Side-chain variants of a minibinder against a peptidase C39 domain-containing protein

The target is a peptidase C39 domain-containing protein from Pseudomonadota.

Target sequence: MGTMITKAVLSIFTATLCLAAAPAPAQTPQPFRSLKEIRERGVVMQQWESSCAAAAVATVLTYGFNDPVSERLAAARMLELTAPAKVKARGGFSLLDLQHFVTGRGYRGSAYQHLGFDDLRVFHAPIVPINQHGYNHYVVFNGVTGDRVLLADPAFGNRTLSIAGFTAVWMEGMAFVVTRPPSP

Starting binder sequence: MTIVDGNIATVSVPKTPTLKLVGKLNLDTGKLELYIGPMFDPDNLDPIQDKDDRYAAIDAVLDFIFPR

Folding the sequences together gives this model.
């Protein structure tokens, strides 16, 4: 009959008693977070009114793919890939500009239209155009919690809409989706 | 200050009273060159090495493309 098992039981019991008896250690003070820091966590904020597409793709790559990209880097690179005169005249980047950018970084970019809401839910961090009071804008769809749509908005930070509220402003069922290509 | 000559936009922003940061952007190809030099000498420009100076010059170019 083996006697080896008895030693392990004593060690576990001692460790359990020490944890159970100790008062909770004092937590290291957390730095105060402003409402702005909380709202902007996980969002690359746009610095220009018409650069929202660059900030949206930077958000997706930085937080969705752990590939740090600033709005500045994305915008400057897209200007190298697309004639800046066209971008300036148009007042922003197109989904084609986004596709060129993410393709150049080794991703696949796919543009869709006429999606339903349930189609959108299966994508990882799709970029969607919305129109609120005549303002056309790109935001990142970060999923649904309960009946709330979660958005990373380059203009306003993290925010939510009801599903009905989102559907009312979502333009033409459009989405731009970044994926990694399949491994060879 | 921005000067457009043909397809080249030259965007300048002061760094100090005597130094400027310069972005030269090809409006057709998107080629971007970043320089630092004396405020009033267009021919004495060096490539920007300092990261913060590069960012300030890029931001000046982006201000030209996307007015605030």
């Amino acid at each position: 009959m083996g006697t080896m098992i008895t030693k392990a039981v004593l060690s576990i019991f001692t460790a359990t008693l020490c944890l159970a008896a100790a008062p909770a250690p004092a937590q290291t003070p957390q730095p105060f977070r402003s409402l702005k820091e909380i709202r902007e966590r996980g969002v690359v904020m746009q610095q220009w009114e018409s650069s929202c597409a660059a900030a949206a793709v930077a958000t997706v790559l930085t937080y969705g793919f752990n590939d740090p990209v600033s709005e500045r880097l994305a915008a400057a690179r897209m200007l190298e890939l697309t004639a800046p005169a066209k971008v300036k005249a148009r007042g922003g980047f197109s989904l084609l500009d986004l596709q060129h950018f993410v393709t150049g970084r080794g991703y696949r970019g796919s543009a869709y239209q006429h999606l339903g809401f349930d189609d959108l839910r299966v994508f990882h961090a799709p970029i969607v155009p919305i129109n609120q009071h005549g303002y056309n804008h790109y935001v990142v769809f970060n999923g649904v919690t309960g009946d709330r749509v979660l958005l990373a908005d380059p203009a306003f930070g993290n925010r939510t809409l009801s599903i009905a509220g989102f559907t009312a402003v979502w333009m033409e069922g459009m989405a731009f989706v970044v994926t990694r290509p399949p491994s060879p | 200050m921005t000067i457009v000559d043909g397809n080249i936009a030259t965007v300048s922003v002061p760094k100090t009273p005597t130094l400027k940061l310069v972005g030269k952007l090809n409006l057709d190809t998107g080629k971007l060159e970043l320089y630092i030099g004396p405020m009033f000498d267009p021919d004495n420009l060096d490539p920007i090495q300092d990261k913060d100076d590069r960012y300030a010059a890029i931001d000046a170019v982006l201000d030209f493309i996307f007015p605030r």

All structures here are computed, and each effect on binding is a judgment drawn from a prediction model's assessment of the interface, with nothing measured.

The first variant, D63E in the binder's helix, scores above the starting design. Aspartate at this position hydrogen bonds to target W48, and glutamate keeps that bond, while binder F66 picks up a contact with target S51. The extra methylene may let the acid reach W48 while the helix settles more comfortably. This variant becomes the incumbent, the best design so far, on which subsequent mutations are made and against which they are judged.

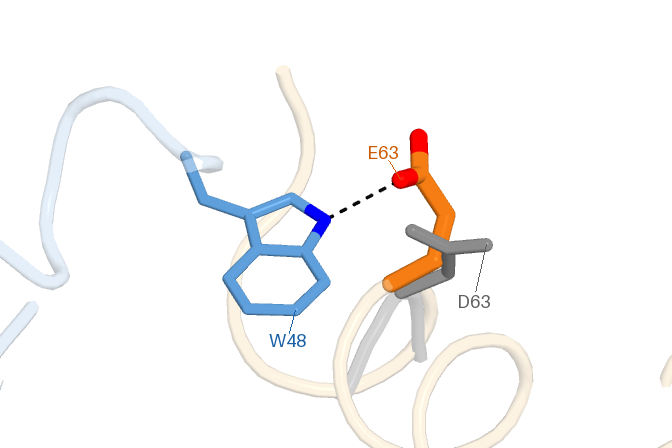
D63E beside target W48, with the old side chain in gray, the new one in orange and target residues in blue. Throughout, dashed lines are the polar contacts of just the one model drawn; some don't hold up in repeat predictions, and the text doesn't count them.

F64Q, at the next helix position, is predicted to diminish binding sharply. The binder's phenylalanine lies against target K88 and hydrogen bonds to it through the backbone; with glutamine, the model cannot place the binder reliably. Glutamine has the same backbone atoms to offer, so the likely loss is the ring, a broad surface for the hydrocarbon part of the lysine.

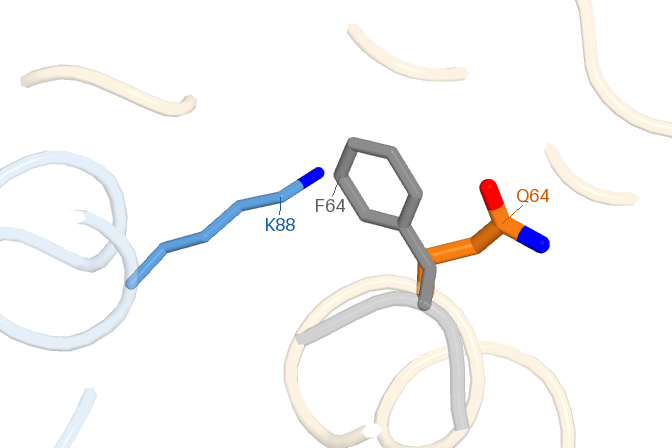
F64Q shown with target K88.

With F66W, computed binding goes far down. Binder F66, at the end of the helix, nestles among target W48, S50, S51, V87 and F93, and the tryptophan variant has no dependable docked position. A site enclosed by this many residues probably lacks room for the larger double ring.

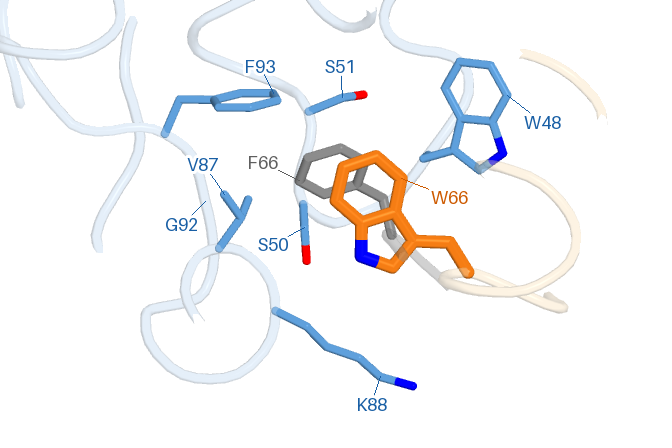
F66W among target W48, S50, S51, V87, K88, G92 and F93.

F66Y also scores far below the incumbent. Adding just a hydroxyl to the ring turns a well-defined fit against target W48, V87 and F93 into an uncertain placement. The hydroxyl may collide with the target or be buried without a hydrogen-bonding partner. Either way, being aromatic does not appear to be enough here.

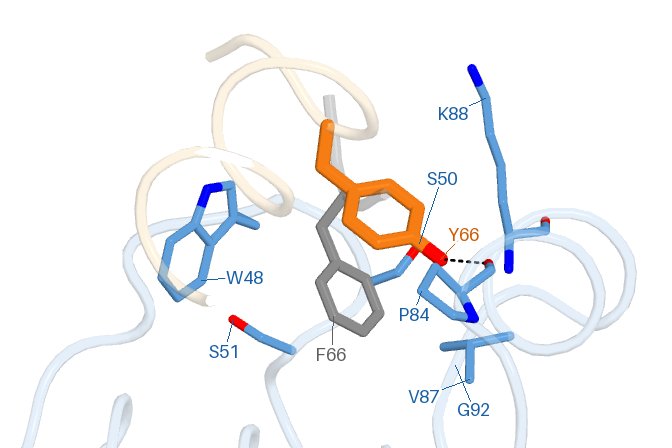
F66Y with nearby target residues, including W48, S50, S51, P84 and V87.

I58T, earlier in the helix, is expected to help. Isoleucine and threonine both rest against target R72, and the hydrogen bond from binder E63 to target W48 disappears, so the contacts do not explain the gain. One possibility is that a smaller, more polar side chain is a better neighbor for the charged arginine. The incumbent now carries D63E and I58T.

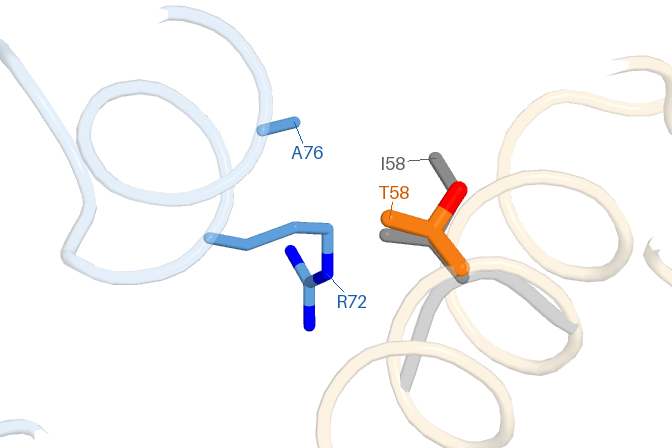
I58T next to target R72 and A76.

L25Y, in the binder's third strand, underperforms badly in silico. Leucine makes a nonpolar contact with the ring of target P84, whereas tyrosine leaves the complex without a trustworthy arrangement. Its longer, more rigid side chain may not fit where the strand meets the target.

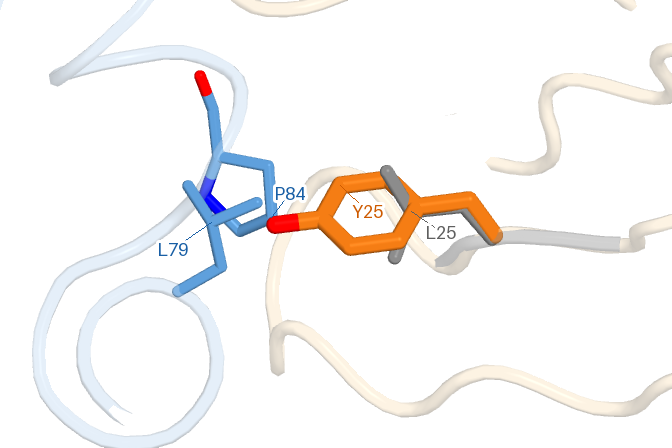
L25Y laid onto the earlier design's pose, with target L79 and P84.

The helix mutation D59I is expected to hurt a great deal. In the incumbent, binder D59 forms a salt bridge with target R72 and touches target W48; with isoleucine, no convincing binding mode emerges. A hydrocarbon side chain cannot pair with the arginine's charge, which suggests that the salt bridge helps hold the helix in place.

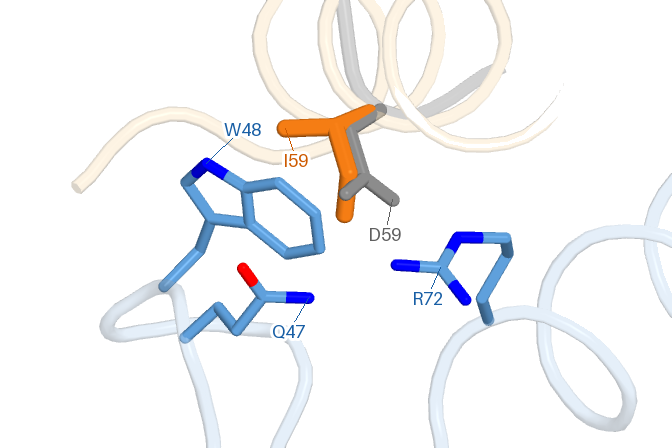
D59I overlaid on the earlier design's pose, near target Q47, W48 and R72.

F64Y scores about level with the incumbent. Tyrosine preserves both the packing against target K88 and the backbone hydrogen bond to it. Set beside the glutamine result, this suggests that position 64 benefits from an aromatic ring and, unlike position 66, has space for a hydroxyl. With no clear gain, F64 stays.

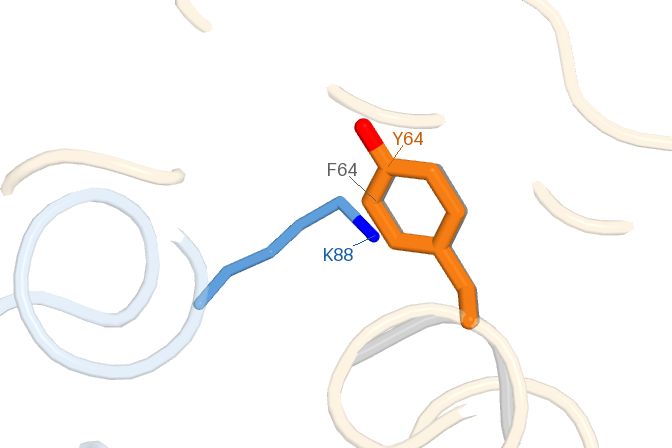
F64Y alongside target K88.

Computed binding drops steeply with L62Q. Binder L62 reaches from the helix to target W48, R72 and A75, and the model loses its certainty about the complex when glutamine replaces it. The two side chains are broadly similar in size, so the probable cost is putting a polar amide against a largely nonpolar patch.

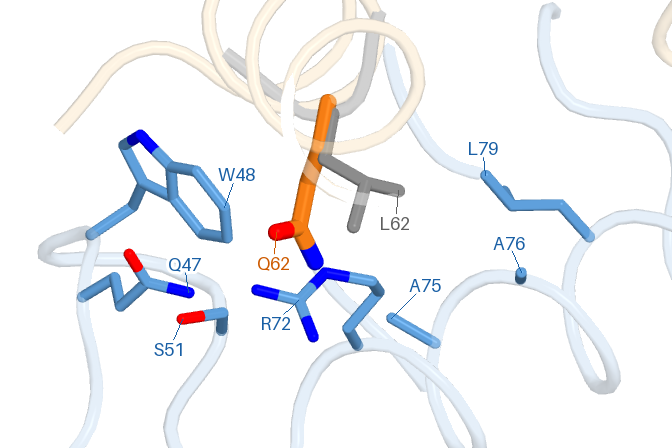
L62Q placed on the earlier design's pose, with target residues including W48, R72, A75 and L79.

Y55D, also in the helix, leaves predicted binding essentially unchanged. Tyrosine contacts target R72 and makes a backbone hydrogen bond to it; aspartate retains both interactions and adds a salt bridge. Since R72 already pairs with binder D59 in the incumbent, a second acid may add little, or its benefit may be offset by losing the ring. The mutation is not carried forward.

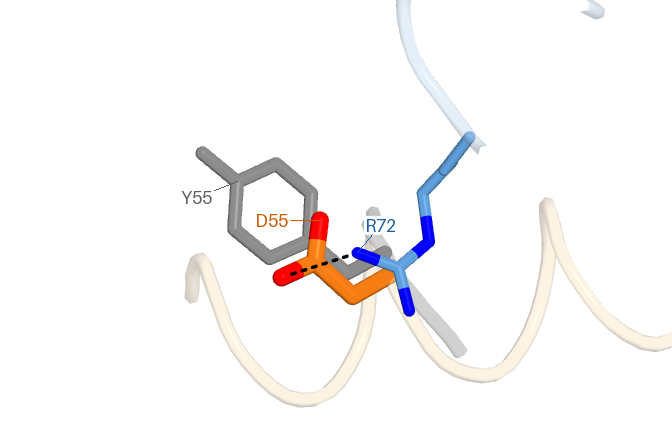
Y55D beside target R72.

T58Y scores far below the incumbent. Threonine touches only target R72, while tyrosine also reaches target A76, and the hydrogen bond between binder E63 and target W48 returns. These added contacts do not account for the decline. Threonine is the smallest and best ranked of the three residues tried here, so bulk may interfere with how the helix sits, and T58 is retained.

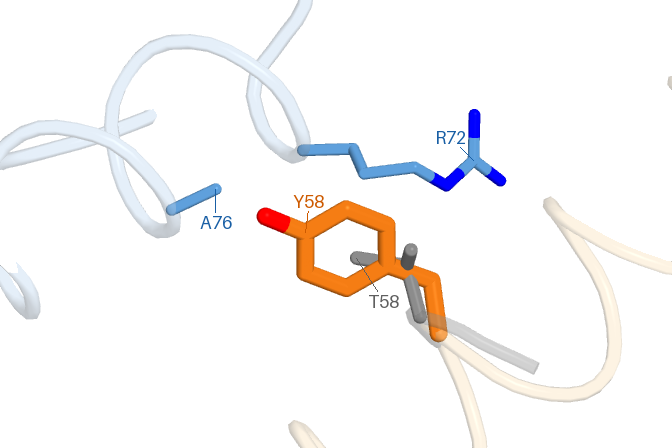
T58Y with target R72 and A76.

Y55I makes little difference in silico. Isoleucine still leans on target R72, although the backbone hydrogen bond is gone. Aromatic, acidic and aliphatic residues all fare about equally at binder position 55, implying that neither its side-chain chemistry nor that bond is decisive. The incumbent keeps Y55.

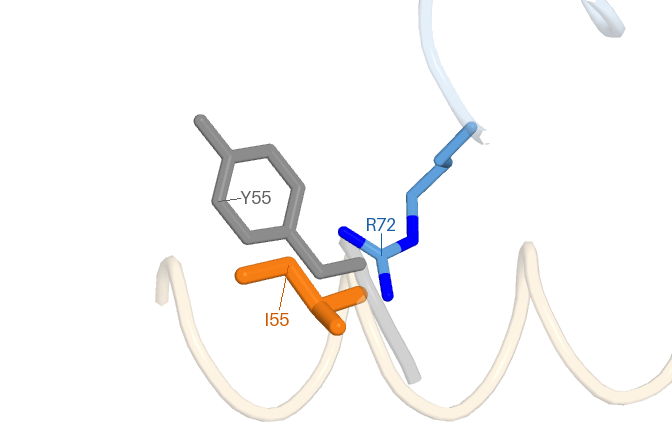
Y55I next to target R72.

F66D is predicted to diminish binding severely. Phenylalanine's contacts with target W48, S50, S51, V87 and F93 give way to an unresolved binding mode. Aspartate would leave much of the site empty and bring a charge close to nonpolar side chains. Together with the tryptophan and tyrosine results, this points to a site that selects for both shape and hydrophobicity.

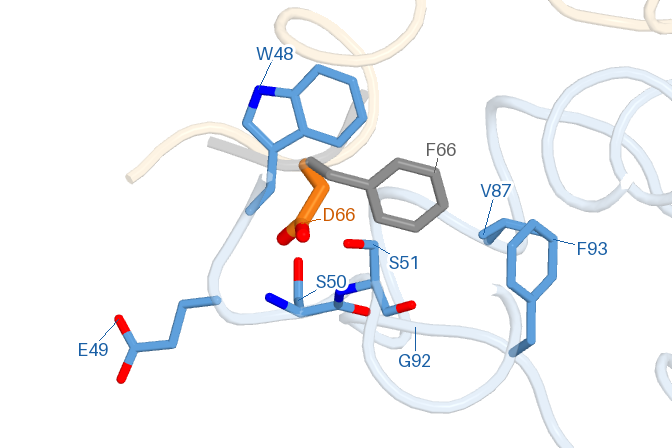
F66D superimposed on the earlier design's pose, amid target residues including W48, E49, S50, V87 and F93.

The neighboring helix mutation I65S underperforms the incumbent by a wide margin in silico. Binder I65 sits against target L79 and K88, and the serine variant cannot be docked with any assurance. Serine is probably too short and too polar to cover the leucine and the lysine's aliphatic stem.

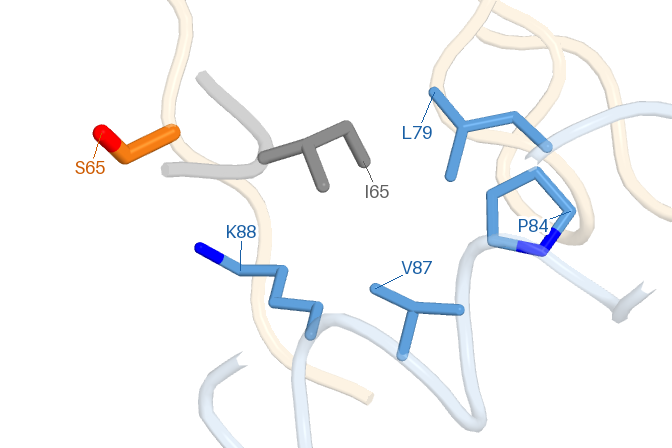
I65S laid onto the earlier design's pose, with target L79, P84, V87 and K88.

P67G, in the loop after the helix, is predicted to boost binding greatly. Proline only grazes target E49 and K88, whereas glycine makes a main-chain hydrogen bond with the backbone of E49. Binder F66 gains as well: its backbone now hydrogen bonds with target S50, including the serine's own backbone, and it comes into contact with target L79.

Proline restricts the chain's geometry and has no amide hydrogen to donate. Glycine removes both limitations, which plausibly lets the binder's tail lie along the target loop. P67G joins D63E and I58T in the incumbent.

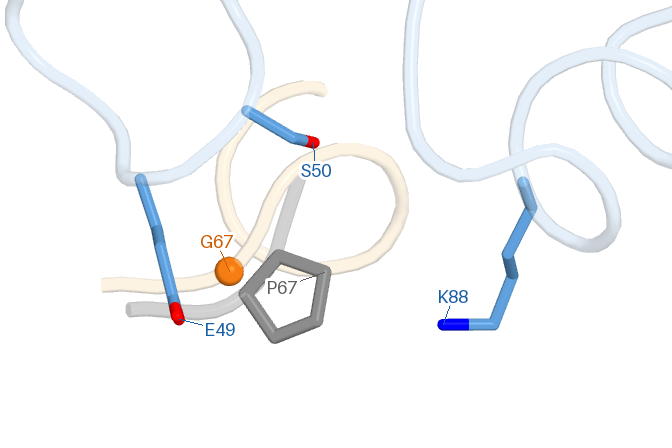
P67G near target E49, S50 and K88.

L62V sends computed binding far down. Where leucine spans target W48, R72 and A75, valine yields no credible placement of the binder. Valine is still nonpolar, but it is shorter and branches close to the backbone, a shape less suited to a helix. With glutamine also disfavored, this position seems to need leucine's reach and shape as well as its hydrophobicity.

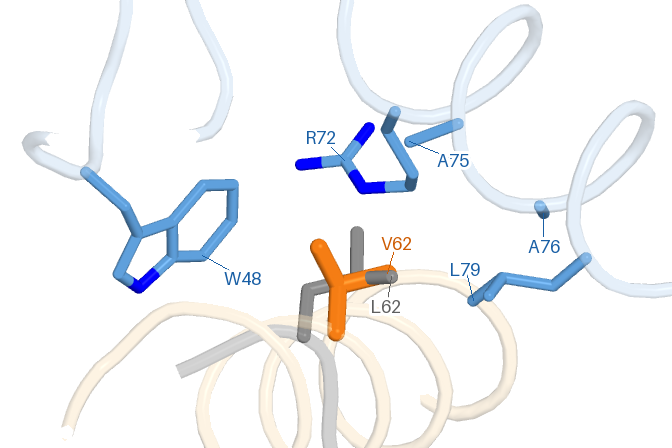
L62V among target W48, R72, A75, A76 and L79.

The best design overall combines D63E, I58T and P67G. It scores far above the starting design, and its interface is predicted with confidence.

Final binder sequence: MTIVDGNIATVSVPKTPTLKLVGKLNLDTGKLELYIGPMFDPDNLDPIQDKDDRYAATDAVLEFIFGR

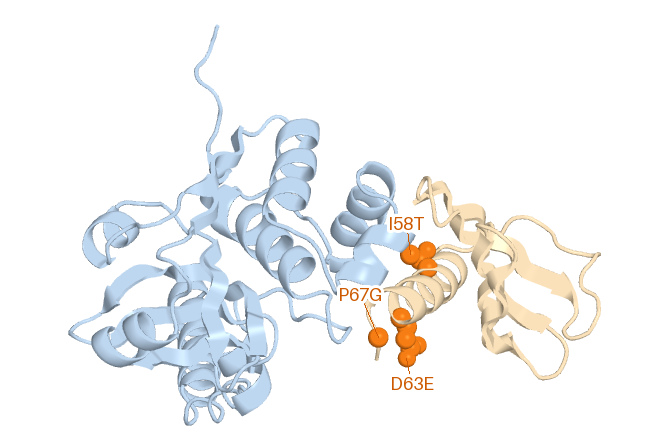
The whole final complex, with the target in pale blue, the binder in pale orange and the side chains that differ from the start as orange spheres.

Against this target, the predictions favor a binder helix with closely fitted nonpolar side chains. Phenylalanine is preferred at 66, in the site lined by target W48, L79, V87 and F93, along with leucine at 62 against target W48, R72 and A75, and isoleucine at 65 against target L79 and K88. Position 64 favors a ring, either phenylalanine or tyrosine, beside target K88. Outside the helix, binder L25 rests on target P84, and binder L27, which is untested, shares a backbone hydrogen bond with target A85.

Around target R72, the predictions favor aspartate at binder position 59 for the salt bridge and a small polar threonine at 58, while 55 tolerates varied chemistry. Glutamate is preferred to aspartate at 63, although in the final model it touches target W48 without hydrogen bonding. Glycine at 67 goes with a tail that pairs its backbone with target E49 and S50. The changes to avoid are extra bulk at 25, 58 or 66, polar or shorter replacements at 62, 65 or 66, loss of the ring at 64 or the charge at 59, and proline at 67.